User: How can a small helical protein cover an exposed, largely hydrophobic sheet while also satisfying the polar groups around it? My target is DNA mismatch repair protein MutT from Alphaproteobacteria, and the minibinder has 74 residues.

Target: MALNQGVDFIGVGSSLAILQNQKLLLYKRLKPLEAGFWSIVGGKVDHMEPAPSAARREAEEETGLKIGKVDFLTALERIHTSAKEHWILMIYKTTDFAGEPTLAEPDKLSDFGWFSLDDLPNPLSDVTKAILPFLR

Starting binder: SNIITNYAGMSPKTKKEYIKALKQAISILEDAIEELKKQFKESDDPEVKKLIKHNIKMLESAKKQLEKELKKLQ

Advisor: The binder lays two helices across the sheet. All structures and outcomes here are computed predictions, with no measurement behind them. Each binder mutant is compared with the reference, meaning the best design so far.

User: Binder Q24, in helix 1, hydrogen-bonds to the backbone of target D46. What does Q24E do?

Advisor: It underperforms badly in silico, and no reliable binding arrangement emerges. Glutamate lacks glutamine's hydrogen-bond donor and brings negative charge toward target D46 and E49, which probably explains the loss. Q24 stays.

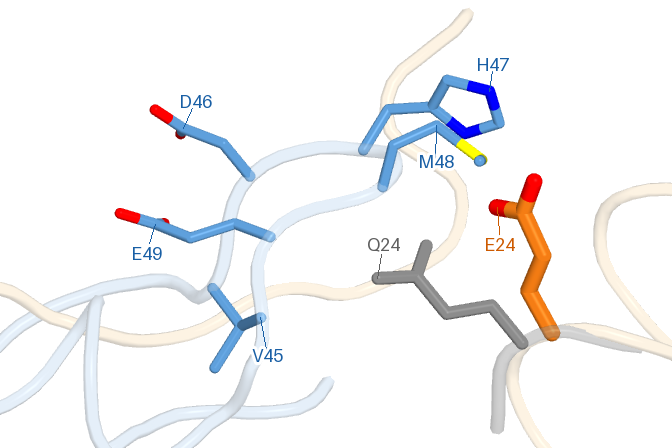
Q24E overlaid on the reference pose near target D46, H47 and E49, with the old side chain gray, the new orange and target residues blue. In every panel, a dashed line is a polar contact in that particular model; the text goes by what most predictions agree on, which may be fewer bonds.

User: And A32G, where the helix 1 alanine rests against target M90?

Advisor: This mutant outperforms by a wide margin in silico and becomes the reference. Glycine only grazes target F72 and M90, but binder Q39 gains a hydrogen bond to the F72 backbone, and binder M58 reaches target A75 and L76. Although glycine usually destabilizes helices and some other contacts disappear, removing the methyl may let the binder settle better.

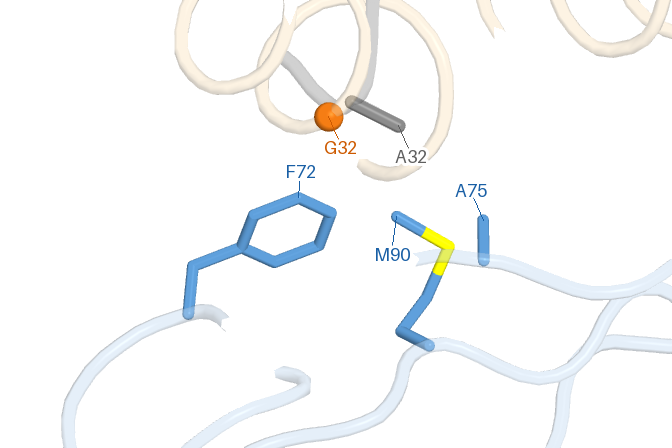
A32G beside target F72, A75 and M90.

User: What about I28F with L59A? I28 contacts target V12, A51 and M90, while L59 meets target A75.

Advisor: The pair underperforms heavily and is dropped. F28 adds target V45 and P50, A59 makes little contact, and the binder shifts, losing Q24's bond to target D46. Either crowding by the ring or lost leucine packing could be responsible.

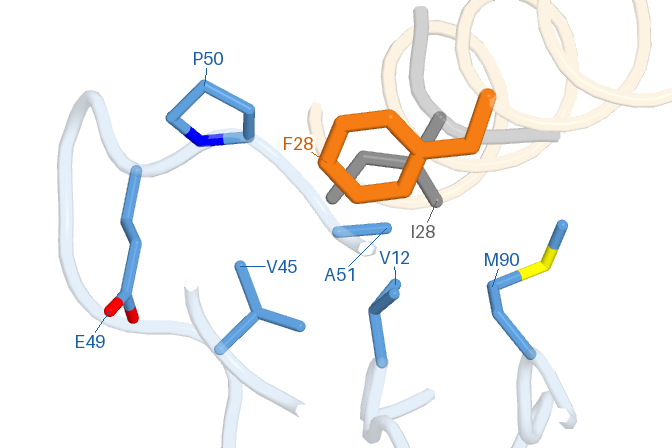
I28F among target V12, V45, P50, A51 and M90.

User: I52, in helix 2, only brushes target F134. How does I52Y fare?

Advisor: It underperforms in silico, so isoleucine remains. Tyrosine does sit against F134, but binder Q39 loses its bond to the target L73 backbone, suggesting that the extra bulk disturbs the fit nearby.

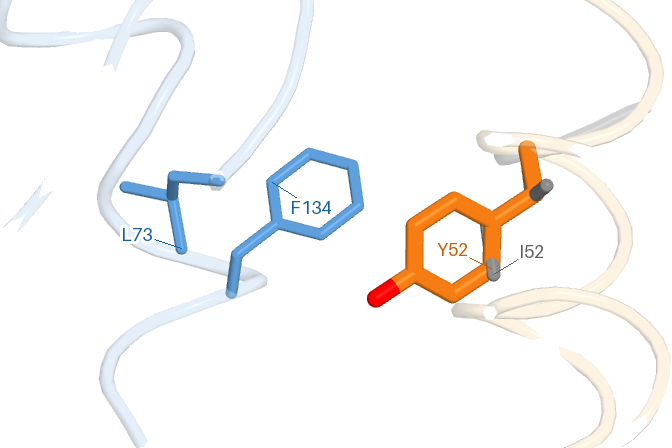
I52Y near target L73 and F134.

User: Take L36P and V48T, at residues touching target F72 and F134 respectively.

Advisor: Together they underperform severely, and neither is kept. P36 still meets F72, whereas T48 scarcely reaches F134. Proline may distort helix 1, and threonine puts a hydroxyl into a hydrophobic contact, but their effects cannot be separated.

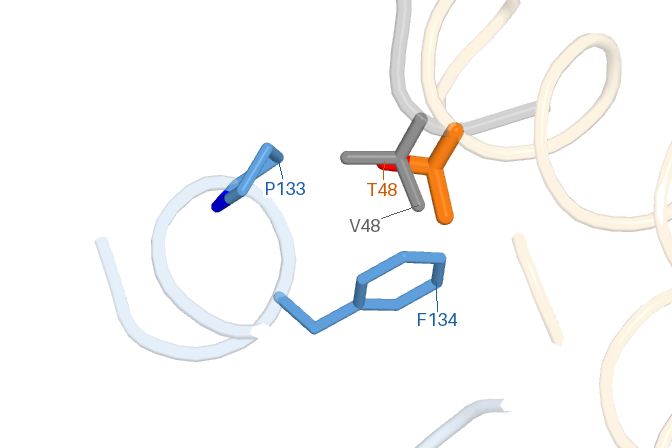
V48T beside target P133 and F134.

User: T14 lies against target L3, and L51 against target P133 and F134. What follows from T14K with L51F?

Advisor: The reference far outperforms this mutant. K14 leaves L3 and merely skims target M1. F51 keeps only F134, which binder V48 no longer contacts. Poorer packing at either end of the interface is a plausible cause.

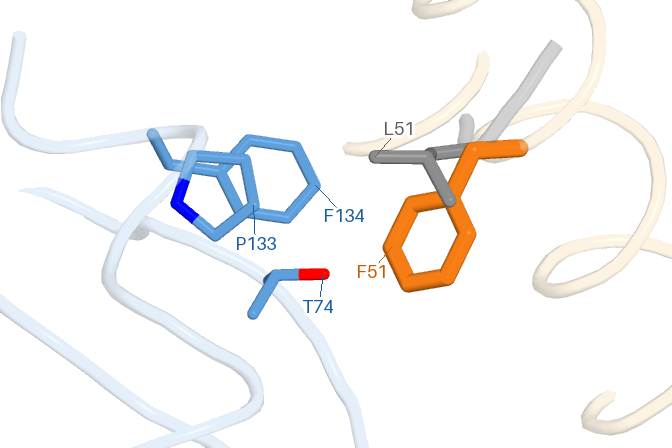
L51F with target T74, P133 and F134.

User: What happens with L29W, whose leucine contacts target I88?

Advisor: It performs about level in silico, so L29 stays. Tryptophan spans target I10, V12 and I88, but binder A62 and Q65 lose their contacts on that patch. The gains and losses may cancel.

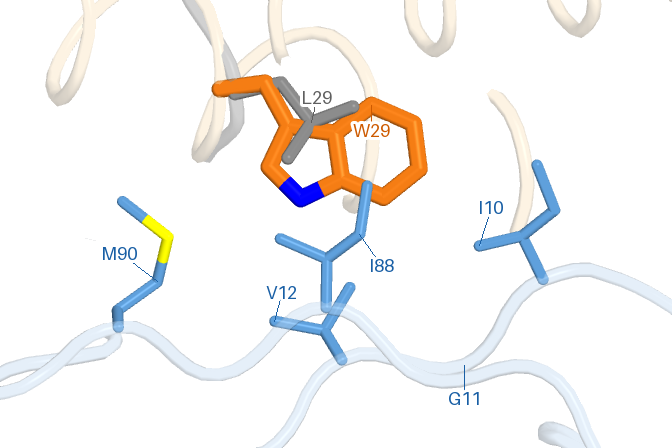
L29W among target I10, V12 and I88.

User: Q65, in helix 2, leans on target I10. And Q65K?

Advisor: There is no clear change, and the reference stands. Lysine touches I10 too, probably through the methylene groups both side chains offer.

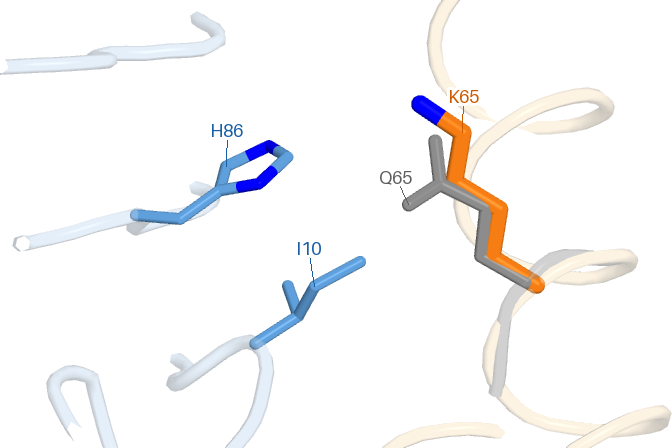
Q65K near target I10 and H86.

User: How about I3N with L51G? The loop residue I3 touches target D8, and L51 covers target P133 and F134.

Advisor: This mutant underperforms and is set aside. Neither new residue holds a lasting contact, and binder V48 loses F134. The I3 contact also disappears in mutants that perform level, so L51G is the likelier cause, though it is not tested alone.

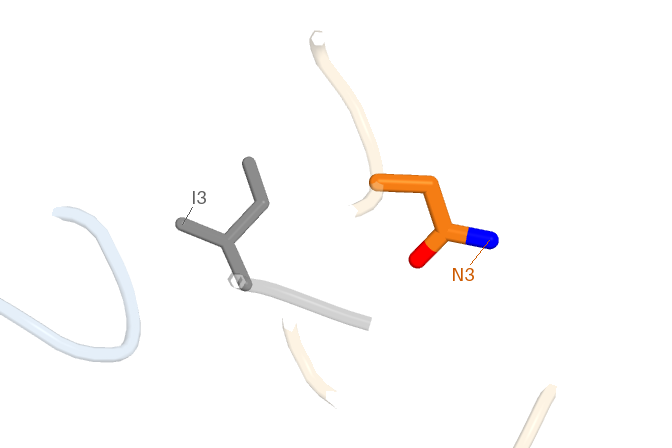
I3N, with the reference binder overlaid on the mutant's pose.

User: In helix 2, V48 meets target F134, and M58 meets target A75, L76 and E77. What do V48I and M58F give?

Advisor: They roughly tie with the reference and are not adopted. I48 adds target P133 and F58 adds target I88, while binder Q39 loses its bond to target F72. These larger hydrophobic side chains seem to fit without an overall benefit.

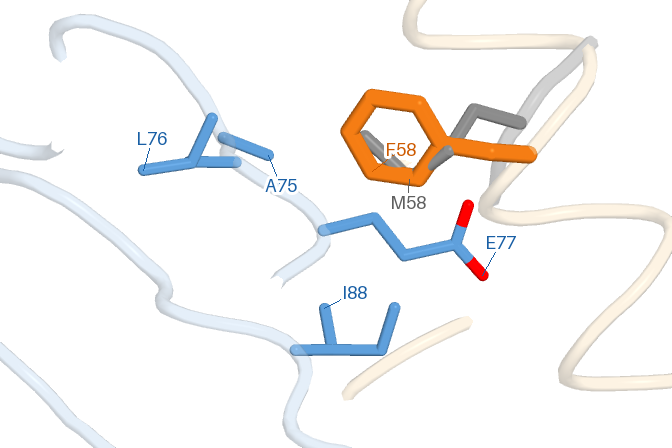
M58F against target A75, L76, E77 and I88.

User: Consider M10L and E35F. M10 grazes target L3 from a loop, and E35 lies against target F72.

Advisor: Performance hardly moves, and neither is retained. L10 just brushes target M1, and F35 keeps the F72 contact. The ring apparently offers little beyond what glutamate's carbon chain supplies.

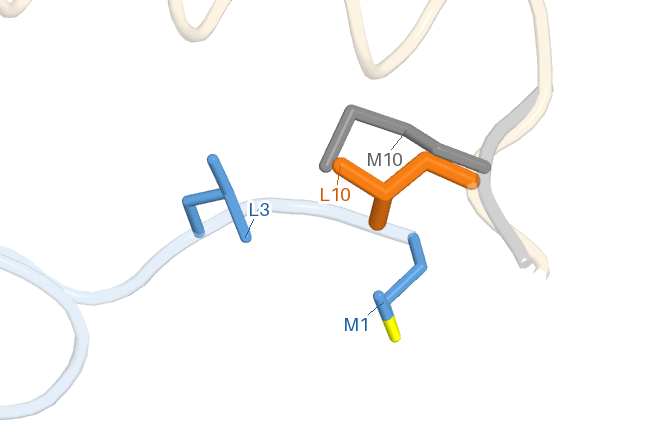
M10L near target M1 and L3.

User: What of E35Y, at that same F72 contact, with N55P, where asparagine hydrogen-bonds to target T74?

Advisor: The result is about even, leaving the reference in place. Y35 touches target F72 and bonds to its backbone, while P55 makes only light contact and binder Q39 loses its backbone bonds. Tyrosine may compensate, but the contacts do not explain why helix 2 tolerates proline.

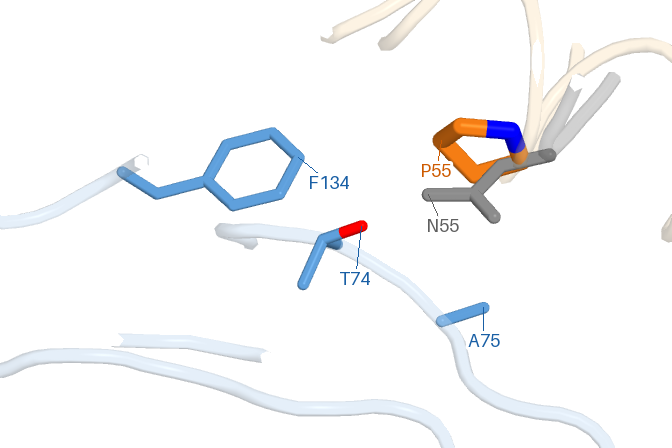
N55P beside target T74, A75 and F134.

User: L59 rests on target A75. How does L59E do?

Advisor: It underperforms sharply in silico and is discarded. The binder cannot be placed with confidence, probably because burying a carboxylate against the hydrophobic sheet is costly. Both this and the earlier mutant containing L59A fit a preference for leucine's nonpolar bulk.

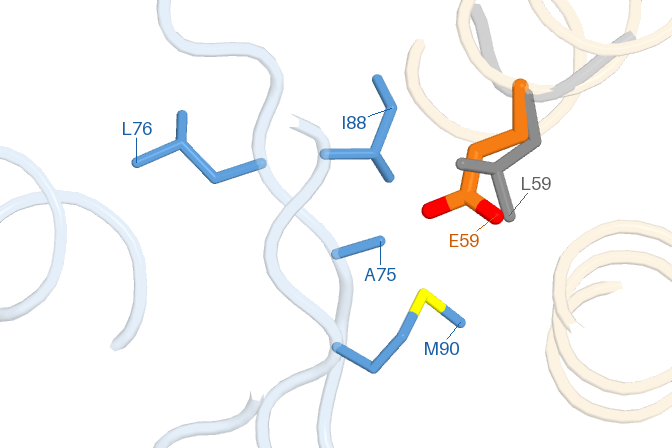
L59E overlaid on the reference pose near target A75, L76, I88 and M90.

User: And E35D, which shortens the side chain lying against target F72?

Advisor: It matches the reference closely, so E35 remains. Aspartate still touches F72. Given the aromatic substitutions as well, this position appears permissive.

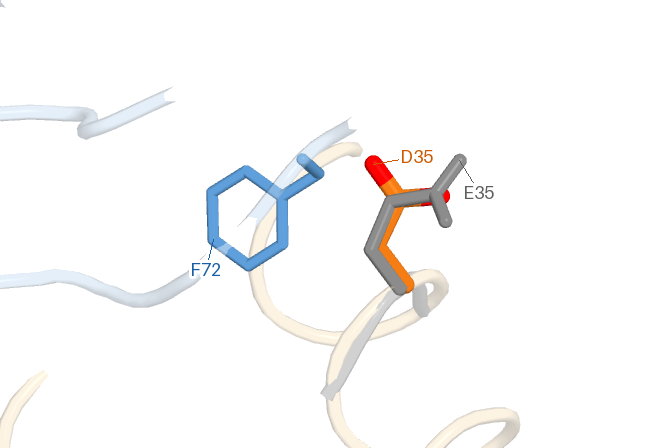
E35D beside target F72.

User: G9, in a loop, has no lasting target contact, while N55 bonds to target T74. What about G9N with N55Q?

Advisor: The pair underperforms by a large margin and is dropped. Q55 keeps the T74 bond, but binder Q39 loses its bond to target F72, and binder V48 leaves target F134. Those losses also occur in the level E35Y and N55P mutant, so they explain little. The loop may need glycine's flexibility, or glutamine may be too long.

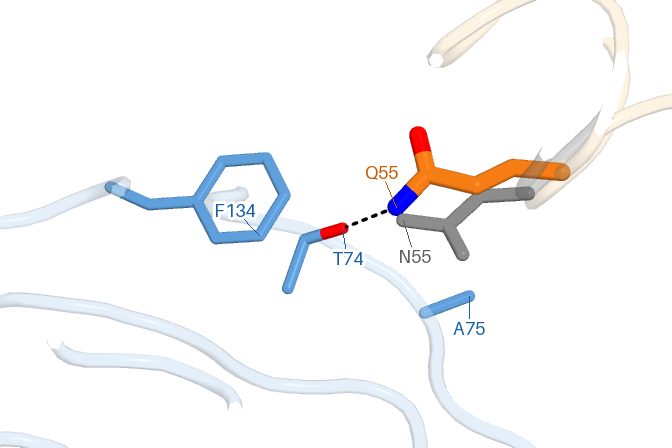
N55Q with target T74, A75 and F134.

User: K15, in helix 1, makes no persistent target contact. Does K15R matter?

Advisor: In silico it makes little difference, and lysine stays. Arginine finds no stable partner either, as seems reasonable for a swap that preserves charge outside the interface.

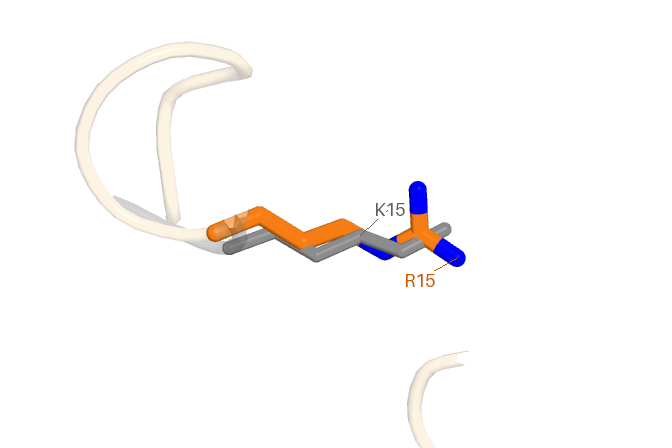
K15R, with no target residue near enough to draw.

User: In helix 1, A21 touches target F9 and A25 skims target V12. What do A21R and A25H do?

Advisor: Together they outperform in silico, making this mutant the reference. R21 keeps F9, adds target H47 and hydrogen-bonds to the target V45 backbone. H25 nestles among target Q5, F9, G11 and V12 and bonds to the target I10 backbone. They likely fill empty space while satisfying backbone polar groups, though neither can be credited alone.

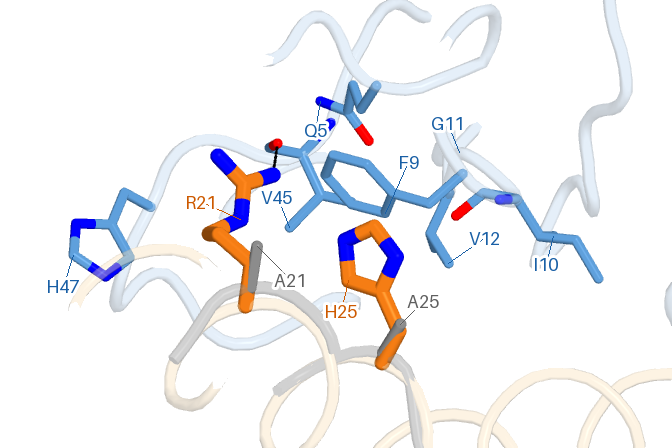
A21R and A25H among target Q5, F9, I10, V12, V45 and H47.

User: Neither N6 nor M10, both in a binder loop, now holds a target contact. How do N6R and M10Q fare?

Advisor: They come out about equal to the reference and are not carried forward. The binder shifts, Q10 hydrogen-bonds to target D46, and binder P12 forms a backbone bond with target L3. However, R6 approaches target R57, and repulsion between them may offset the gains.

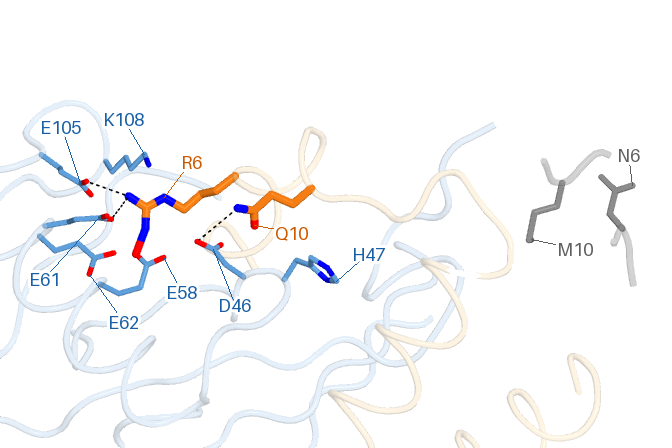
N6R and M10Q, with the reference overlaid on the mutant's pose and target residues including D46, H47 and E58.

User: E69, in helix 2, also lacks a regular target partner. What about E69N?

Advisor: The outcome is essentially unchanged, and E69 stays. Asparagine only brushes target F9, presumably too lightly to matter.

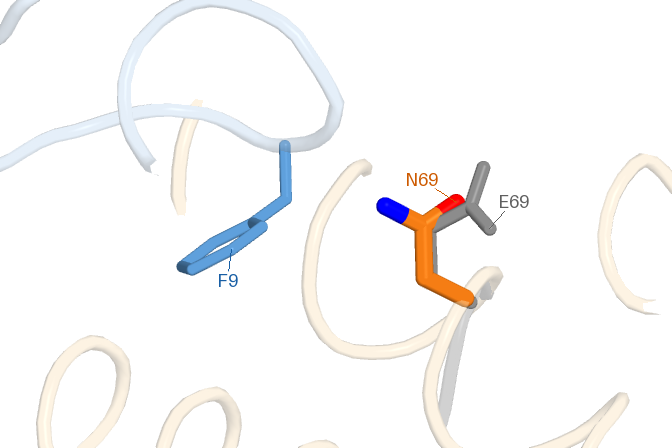
E69N near target F9.

User: Which design is best overall?

Advisor: The one carrying A21R, A25H and A32G. It far outperforms the start in silico, and its interface is predicted with confidence.

Final binder: SNIITNYAGMSPKTKKEYIKRLKQHISILEDGIEELKKQFKESDDPEVKKLIKHNIKMLESAKKQLEKELKKLQ

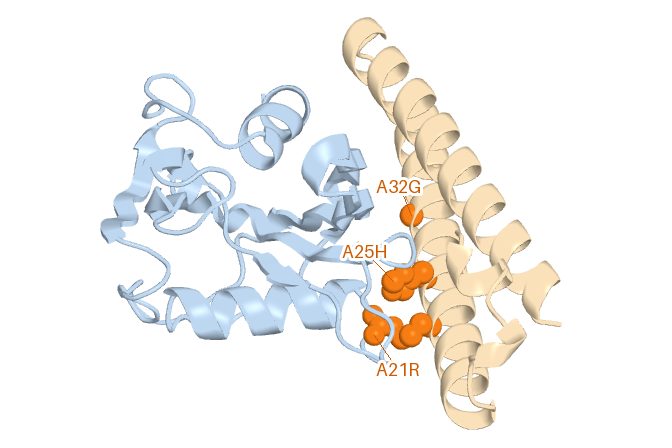
The final complex, with the target pale blue, the binder pale orange and the side chains that differ from the start as orange spheres.

User: What does this target want from a binder?

Advisor: The predictions favor a hydrophobic center bordered by hydrogen bonds. Binder I28, L29, M58 and L59 cover the sheet around target V12, A75, I88 and M90. Binder Y18 covers target L3 and F9 at one end, while binder L36, V48 and L51 meet target F72, P133 and F134 at the other. Glycine is preferred to alanine at binder position 32.

Around that center, they favor side chains that bond to the target's backbone: the binder's R21 and H25 pair to V45 and I10, its neutral Q24 to D46 and E49, and its Q39 to F72 and L73. Binder position 35 accepts varied chemistry, and the changes at 15, 65 and 69 bring little.

The predictions argue against glutamate at binder positions 24 and 59 and tyrosine at 52. With less certainty, because the mutations come in pairs, they also disfavor phenylalanine at 28, proline at 36 and replacing L51. Added bulk looks most useful where it fills space and supplies a hydrogen bond without disturbing existing contacts.